# Tuning a minibinder against NAD(P)H-hydrate epimerase

The target is an alphaproteobacterial NAD(P)H-hydrate epimerase, an enzyme that helps repair damaged nicotinamide cofactors. The site combines one face of a helix near its N-terminus, a loop near its C-terminus and a neighbouring arginine.

Target sequence: MSDEIDNTKDTKEQAVTSEQMEAMERVHIKAGGTFLELMDRAAEQATAFIKDKFKPCKTLVLCGPGDNGGSAYATARLLHDAGFEVTVAMDTTCEPQQSPEAQAERNAWHGKVYDFMDVDYAHYKLIVDGLFGTGLHQDLRGSYLKVVKLVNESPAKIVALDISSGVCSETGDVKIDAIQADYTVTFHRPKYGHYQKEGKKRSGRIVLRDVGIVMGDFEEPS

Starting binder, 63 residues: MITLEIFRSHPLLMEDGSIVLIAVYRWRFPDGSTRDGAGTISPDDLARIYRKYDVVRRPPLRR

A model of the two together, with the target as the first chain:
Amino acid sequence: MSDEIDNTKDTKEQAVTSEQMEAMERVHIKAGGTFLELMDRAAEQATAFIKDKFKPCKTLVLCGPGDNGGSAYATARLLHDAGFEVTVAMDTTCEPQQSPEAQAERNAWHGKVYDFMDVDYAHYKLIVDGLFGTGLHQDLRGSYLKVVKLVNESPAKIVALDISSGVCSETGDVKIDAIQADYTVTFHRPKYGHYQKEGKKRSGRIVLRDVGIVMGDFEEPS
Amino acid sequence: MITLEIFRSHPLLMEDGSIVLIAVYRWRFPDGSTRDGAGTISPDDLARIYRKYDVVRRPPLRR
């Protein structure tokens, strides 16, 4: 299994849309898997990459309201267990509507959770961007735009989960702003936004990790 | 009169260079029972399925 993939021609040809990615996830679920398994494995792979690339350090994990936030909570827990000094931050001014899987991962984080406008972005050597994934066409607005600017201005290395927040996974377009990642850890297949337009620049080095999606065959009745 | 309902089908480039279709689908049997499925199928095999069964496309399932 390749731990890192160059973002050149061959990797690009494996890119998928968010609809294709959702279809592959549904295949996994119909074959007896769970979405929580995929979320856990994504966090395990992101953590494995981070451990390989960084020594334990002051780390900020930004958790958004959706499933990418769930993966980020899981990543925070795993990094904490690995000895990283982890701060978790999110938008605490509203209650997100979260999938059961994302809520389970949030509940498994036993540390404090800070409002992402209340942390000192200059304090951290590593920032994990779990604000938004391929959960589609969620434009950055309000405090999220402020956080993106603070992250991009920080001295930290930035690892984005799945896709840099603010980048359209289908096109690579950035409407107002997006996280400028040093690395993007993406799962199962890369996304078109990793290689196109502003998204190519914002993604940094693409790291593709296998999360064990089970691809079954089409079944005819017999 | 077995009906295949297709909710999604998308081409995917496999690592070996082949192109398959990933499909999310439901078989509907004459007695009204159903069998849900998801999986990959070659374009040639899907063409055979279209010839053998009553195939309809449906809006994507919620979720």

All structures and binding effects here are computed, not measured. Mutations are always in the binder, and each mutant is compared with the incumbent, the best design so far.

## 1. p.Ile41Asn

Ile41, on the binder's third strand, packs against target Phe218. Against the incumbent, p.Ile41Asn is predicted to leave a poorer binder. No reliable pose emerges; a polar amide is probably a poor partner for that ring.

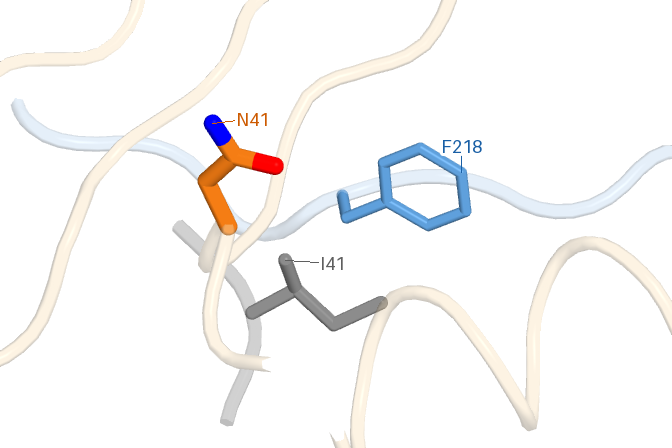
p.Ile41Asn laid onto the earlier pose beside target Phe218, with the old side chain gray, the new one orange and the target blue. Throughout, dashed lines are the polar contacts of just the one model drawn; the text goes by what most predictions agree on, which may be fewer bonds.

## 2. p.Phe29Thr and p.Tyr53Arg

Phe29, on the second strand, rests on target Pro221, while loop residue Tyr53 packs against and hydrogen-bonds to target Glu220. In a word, the prediction is worse. The pose is uncertain. Losing the ring against proline may matter, but the mutations cannot be separated.

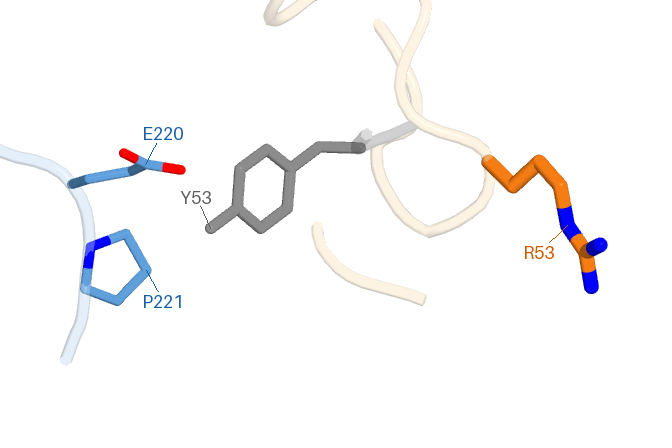
p.Tyr53Arg overlaid on the earlier pose, with target Glu220 and Pro221.

## 3. p.Trp27Val

Second-strand Trp27 spans target Phe218, Glu220 and Pro221 and hydrogen-bonds to the backbone of target Glu219. The mutant is predicted to be affinity-lowering. It has no dependable placement, and valine presumably lacks both the indole's reach and its hydrogen-bond donor.

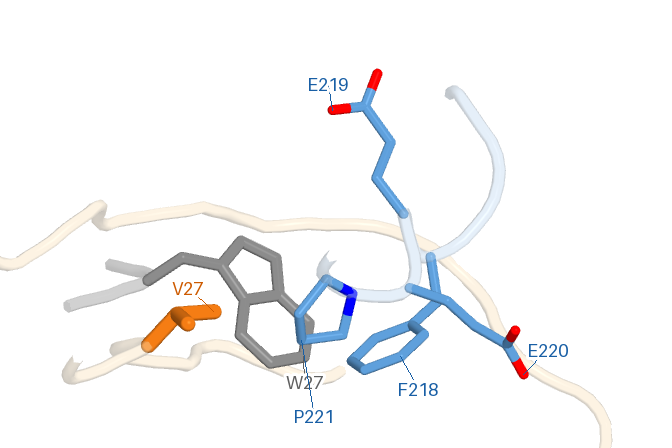
p.Trp27Val with target Phe218 through Pro221.

## 4. p.Ile22Gln, p.Tyr25Arg and p.Gly39Ala

On the second strand, Ile22 contacts target Ala23, Met24 and Val27, and Tyr25 engages target Phe218 and the Glu219 backbone. Third-strand Gly39 grazes target Val27 and Gly216 through Phe218. Together, the mutations are expected to weaken binding. The pose is unresolved; added polarity at hydrophobic contacts and crowding at the glycine are both plausible causes.

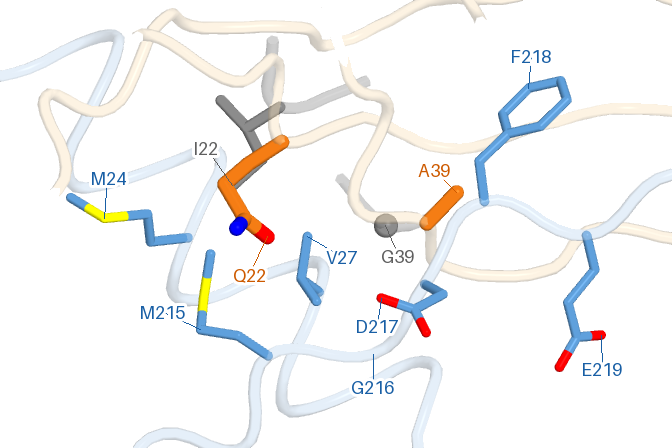
p.Ile22Gln and p.Gly39Ala overlaid on the earlier pose, with target Met24, Val27 and Met215 through Glu219.

## 5. p.Leu13Phe

First-strand Leu13 touches target Glu13, and its backbone hydrogen-bonds to target Arg189. I would sum up the prediction as worse. The mutant cannot be placed confidently, so the contacts offer no explanation.

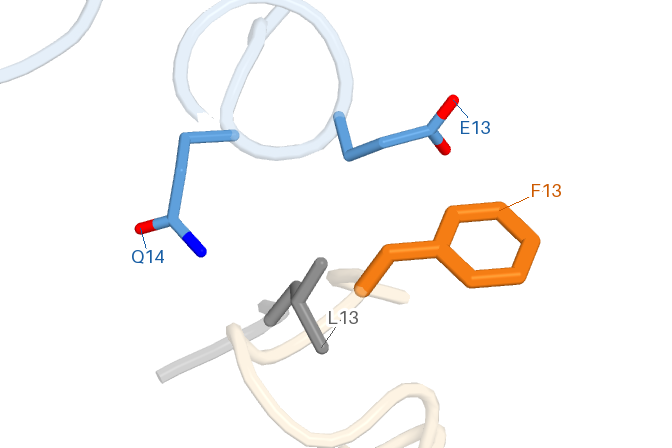
p.Leu13Phe near target Glu13 and Gln14.

## 6. p.Ala23Leu

The binder's Ala23, on the second strand, has no persistent target contact. This mutant is computed to be affinity-enhancing and becomes the incumbent. Leu23 reaches target Phe218, probably filling space that a methyl group leaves empty. Elsewhere, binder Leu12 gains packing against target Arg189, while binder Ile22 loses target Val27.

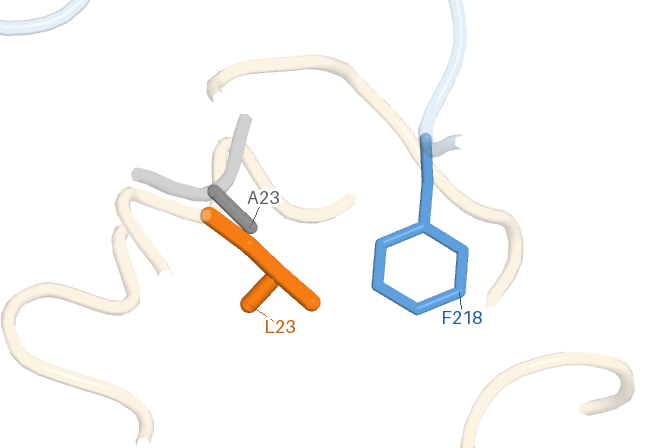
p.Ala23Leu beside target Phe218.

## 7. p.Arg8Asn and p.Gly39Arg

First-strand Arg8 forms a salt bridge with target Glu22 but sits near the like-charged target Arg26. Gly39 skims target Val27 and the C-terminal loop. The pair is predicted to make a far poorer binder. No trustworthy pose remains. Arginine may be too large for the glycine's space, though this mutant cannot apportion blame.

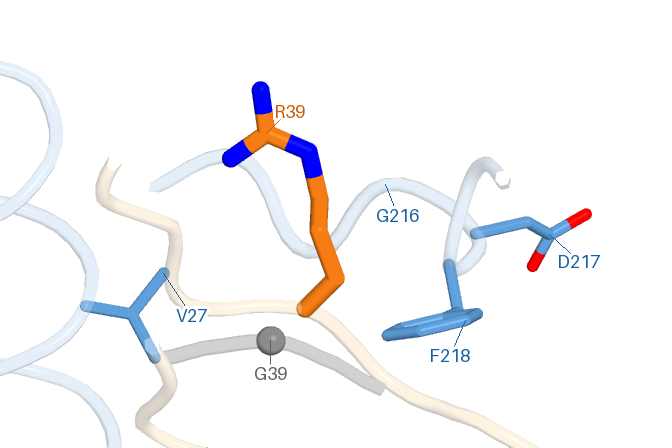
p.Gly39Arg with target Val27 and Gly216 through Phe218.

## 8. p.Tyr53Asp

Tyr53 offers packing and a hydrogen bond to target Glu220. The predicted effect is roughly neutral, and the incumbent stays. Asp53 makes no lasting target contact, while binder Ala38 picks up target Lys30. The tyrosine's interactions appear dispensable, perhaps because binder Arg48 and Lys52 also engage that glutamate.

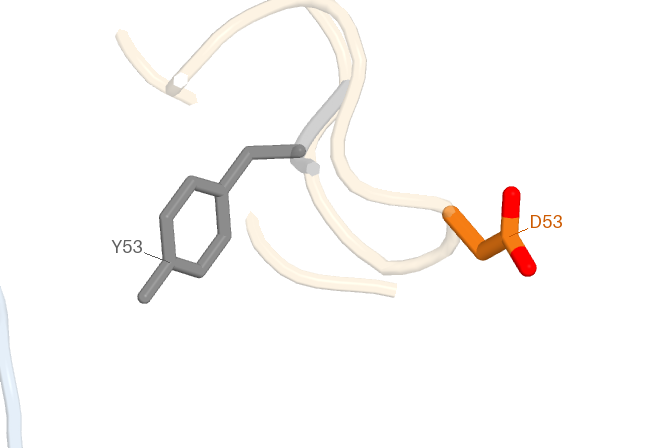
p.Tyr53Asp, with the old binder laid onto the new pose and no target residue near enough to draw.

## 9. p.Met14Phe

First-strand Met14 only brushes target Gln14 and Arg189. The mutant is predicted to be strongly affinity-lowering. It has no convincing pose, and such light contacts do not explain the size of the loss. A rigid ring may fit badly where a flexible chain can adapt.

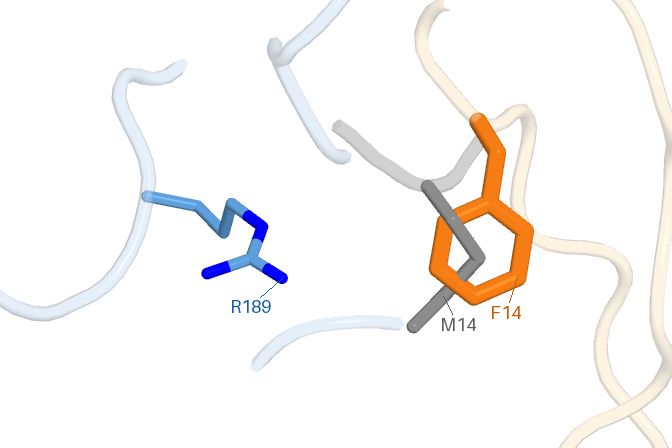
p.Met14Phe near target Arg189.

## 10. p.Leu12Trp and p.Ala38Tyr

First-strand Leu12 lies against target Met24 and Arg189, and third-strand Ala38 against target Val27. Relative to the incumbent, this is modelled as a much poorer binder. Its placement is uncertain. Either large aromatic could be wedging the surfaces apart.

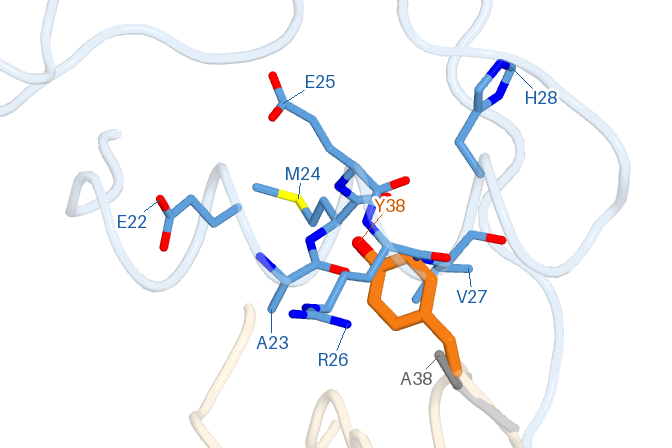
p.Ala38Tyr overlaid on the earlier pose, with target Glu22 through His28.

## 11. p.Tyr25Leu

Tyr25 packs against target Phe218 and hydrogen-bonds to the backbone of target Glu219. The prediction, in a word, is worse. Leu25 keeps the packing but loses the bond, which suggests that hydrophobicity alone is insufficient here. Binder Trp27 also loses its packing against target Glu220, although binder Ile2 gains target Pro221.

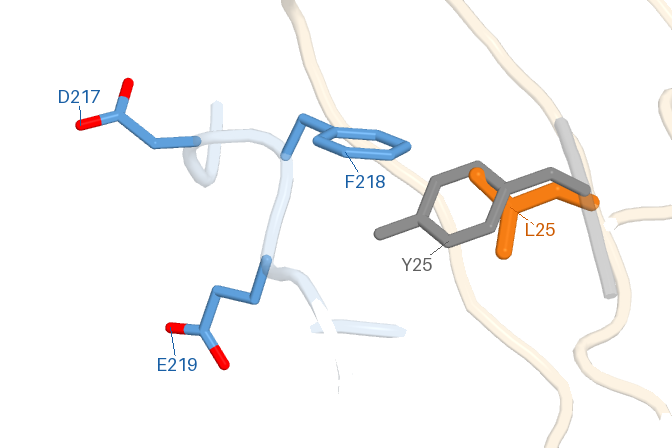
p.Tyr25Leu with target Asp217, Phe218 and Glu219.

## 12. p.Asp16Glu and p.Tyr53Phe

Loop residue Asp16 makes no sustained target contact, while Tyr53 packs and hydrogen-bonds at target Glu220. The mutant is predicted to be affinity-enhancing and takes over as incumbent. Glu16 still has no steady partner; Phe53 gives up the hydrogen bond and packs against both target Glu220 and Pro221. Ring-on-proline packing could help, but neither mutation is tested alone.

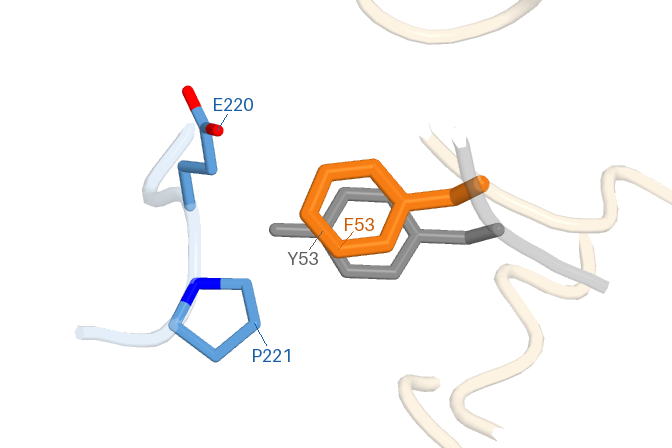
p.Tyr53Phe with target Glu220 and Pro221.

## 13. p.His10Phe, p.Leu21Met and p.Phe53Tyr

First-strand His10 touches target Gln20, second-strand Leu21 has no stable target contact, and Phe53 rests on target Glu220 and Pro221. The combination is predicted to give a better binder, and all three mutations carry forward.

Phe10 covers target Gln20 and Ala23, Met21 remains unengaged, and Tyr53 trades the proline contact for its former hydrogen bond. Binder Thr40 gains target Met215, while binder Pro11 loses its backbone bond to target Gln20 and binder Ile22 leaves target Ala23. Broader nonpolar coverage of the helix is a plausible reason, though credit cannot be assigned.

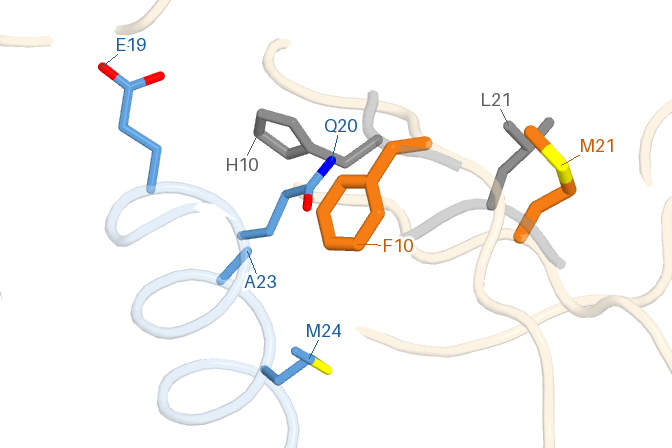
p.His10Phe and p.Leu21Met with target Glu19, Gln20, Ala23 and Met24.

## 14. p.Leu13Val and p.Glu15Leu

Leu13 bonds through its backbone to target Arg189, and loop residue Glu15 grazes target Gln14. I would call the predicted result worse. Val13 preserves the bond and Leu15 packs against target Gln14, so the contacts do not account for the loss.

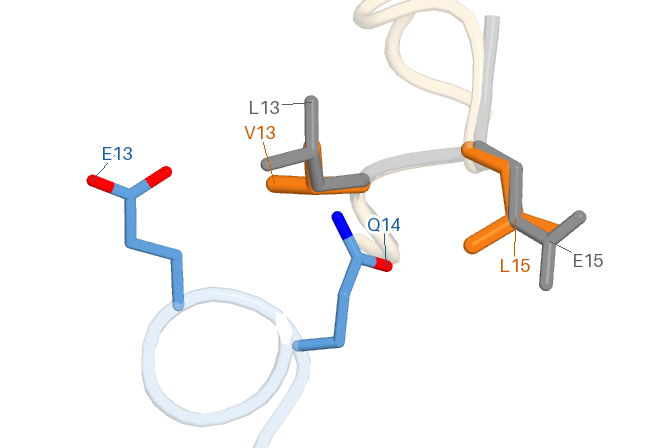
p.Leu13Val and p.Glu15Leu near target Glu13 and Gln14.

## 15. p.Arg8Asn

In this incumbent, Arg8 packs against target Glu19 and hydrogen-bonds to its backbone, still close to target Arg26. The mutant is computed to be affinity-enhancing and is carried forward. Asn8 only brushes target Glu19 and Ala23, while binder Pro60 gains packing against that glutamate. Relief of charge repulsion probably outweighs the lost bond. This also points to p.Gly39Arg as the problem in mutant 7, although the background differs.

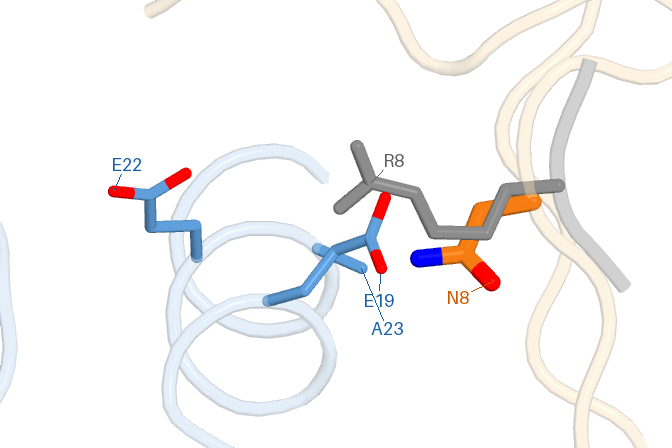
p.Arg8Asn with target Glu19, Glu22 and Ala23.

## 16. p.Ile49Leu

Ile49, in the binder's helix, packs against target Phe218 and Glu220. The mutation is expected to leave binding about unchanged, so the incumbent stands. Leu49 keeps both contacts, suggesting that either branching pattern suits this spot.

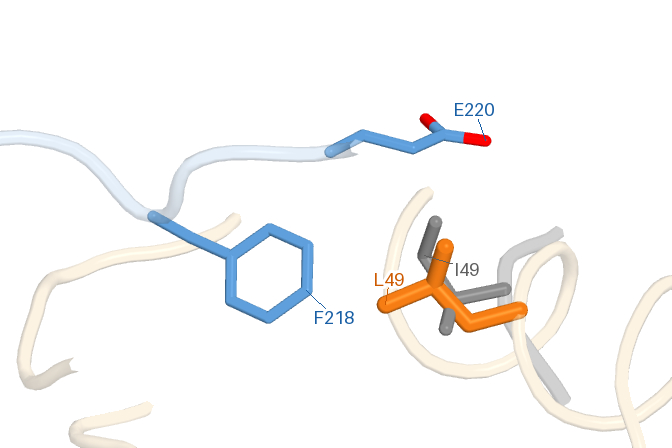
p.Ile49Leu with target Phe218 and Glu220.

## 17. p.Leu4Val, p.Leu12Glu and p.Leu61Phe

First-strand Leu4 contacts target Phe218, Leu12 contacts target Met24 and Arg189, and loop residue Leu61 contacts target Arg26. The prediction comes out worse. Val4 loses its contact, Glu12 exchanges its packing for a salt bridge to target Arg189, and Phe61 stays on target Arg26. Binder Leu13 also loses its backbone bond. The salt bridge apparently cannot repay these combined losses.

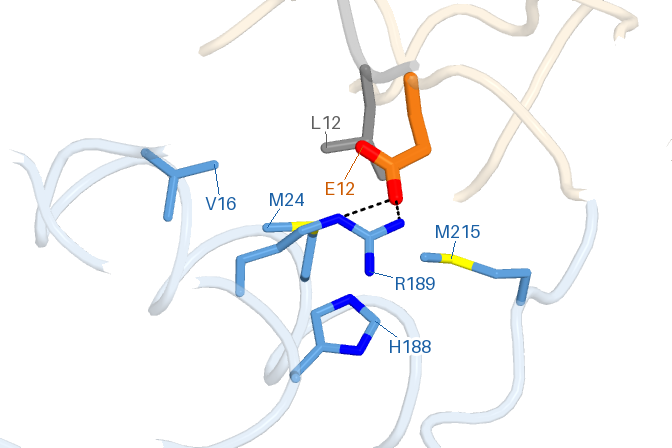
p.Leu12Glu with target Val16, Met24, His188, Arg189 and Met215.

## The final design

Mutant 15 is the overall best, predicted to be far better than the start, with a confidently modelled interface. It carries p.Arg8Asn, p.His10Phe, p.Asp16Glu, p.Leu21Met and p.Ala23Leu.

Final sequence: MITLEIFNSFPLLMEEGSIVMILVYRWRFPDGSTRDGAGTISPDDLARIYRKYDVVRRPPLRR

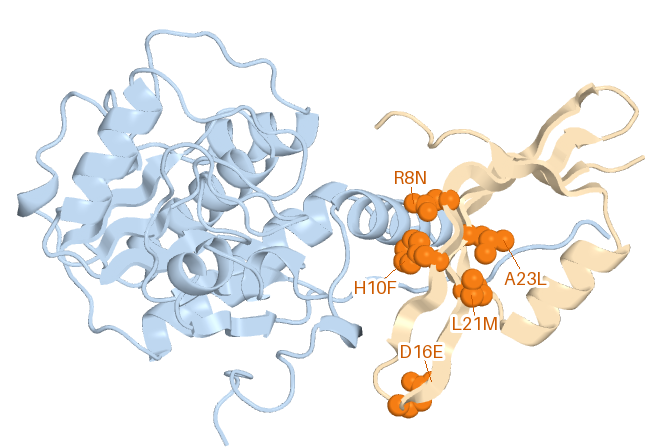
The final complex, with the target pale blue, the binder pale orange and side chains that differ from the start as orange spheres.

## What this target wants

The predictions favor a hydrophobic collar around target Phe218, built from binder Leu4, Leu23, Tyr25, Trp27, Ile41 and either isoleucine or leucine at 49. Tyr25 and Trp27 seem especially well suited because they also hydrogen-bond to the target's Glu219 backbone. Binder Thr40 pairs backbone to backbone with the same loop, Phe29 covers target Pro221, and Arg48 and Lys52 complement target Glu220. Binder position 53 is more forgiving.

Along the target helix, the favored design uses nonpolar Phe10, Leu12, Ile22 and Ala38, with neutral asparagine at position 8, away from any charge conflict with target Arg26. The predictions discourage a polar residue at binder position 41, smaller side chains at 25 or 27, and phenylalanine at 13 or 14. Extra bulk at 12, 38 or 39 also looks risky, though that evidence comes only from combined mutations.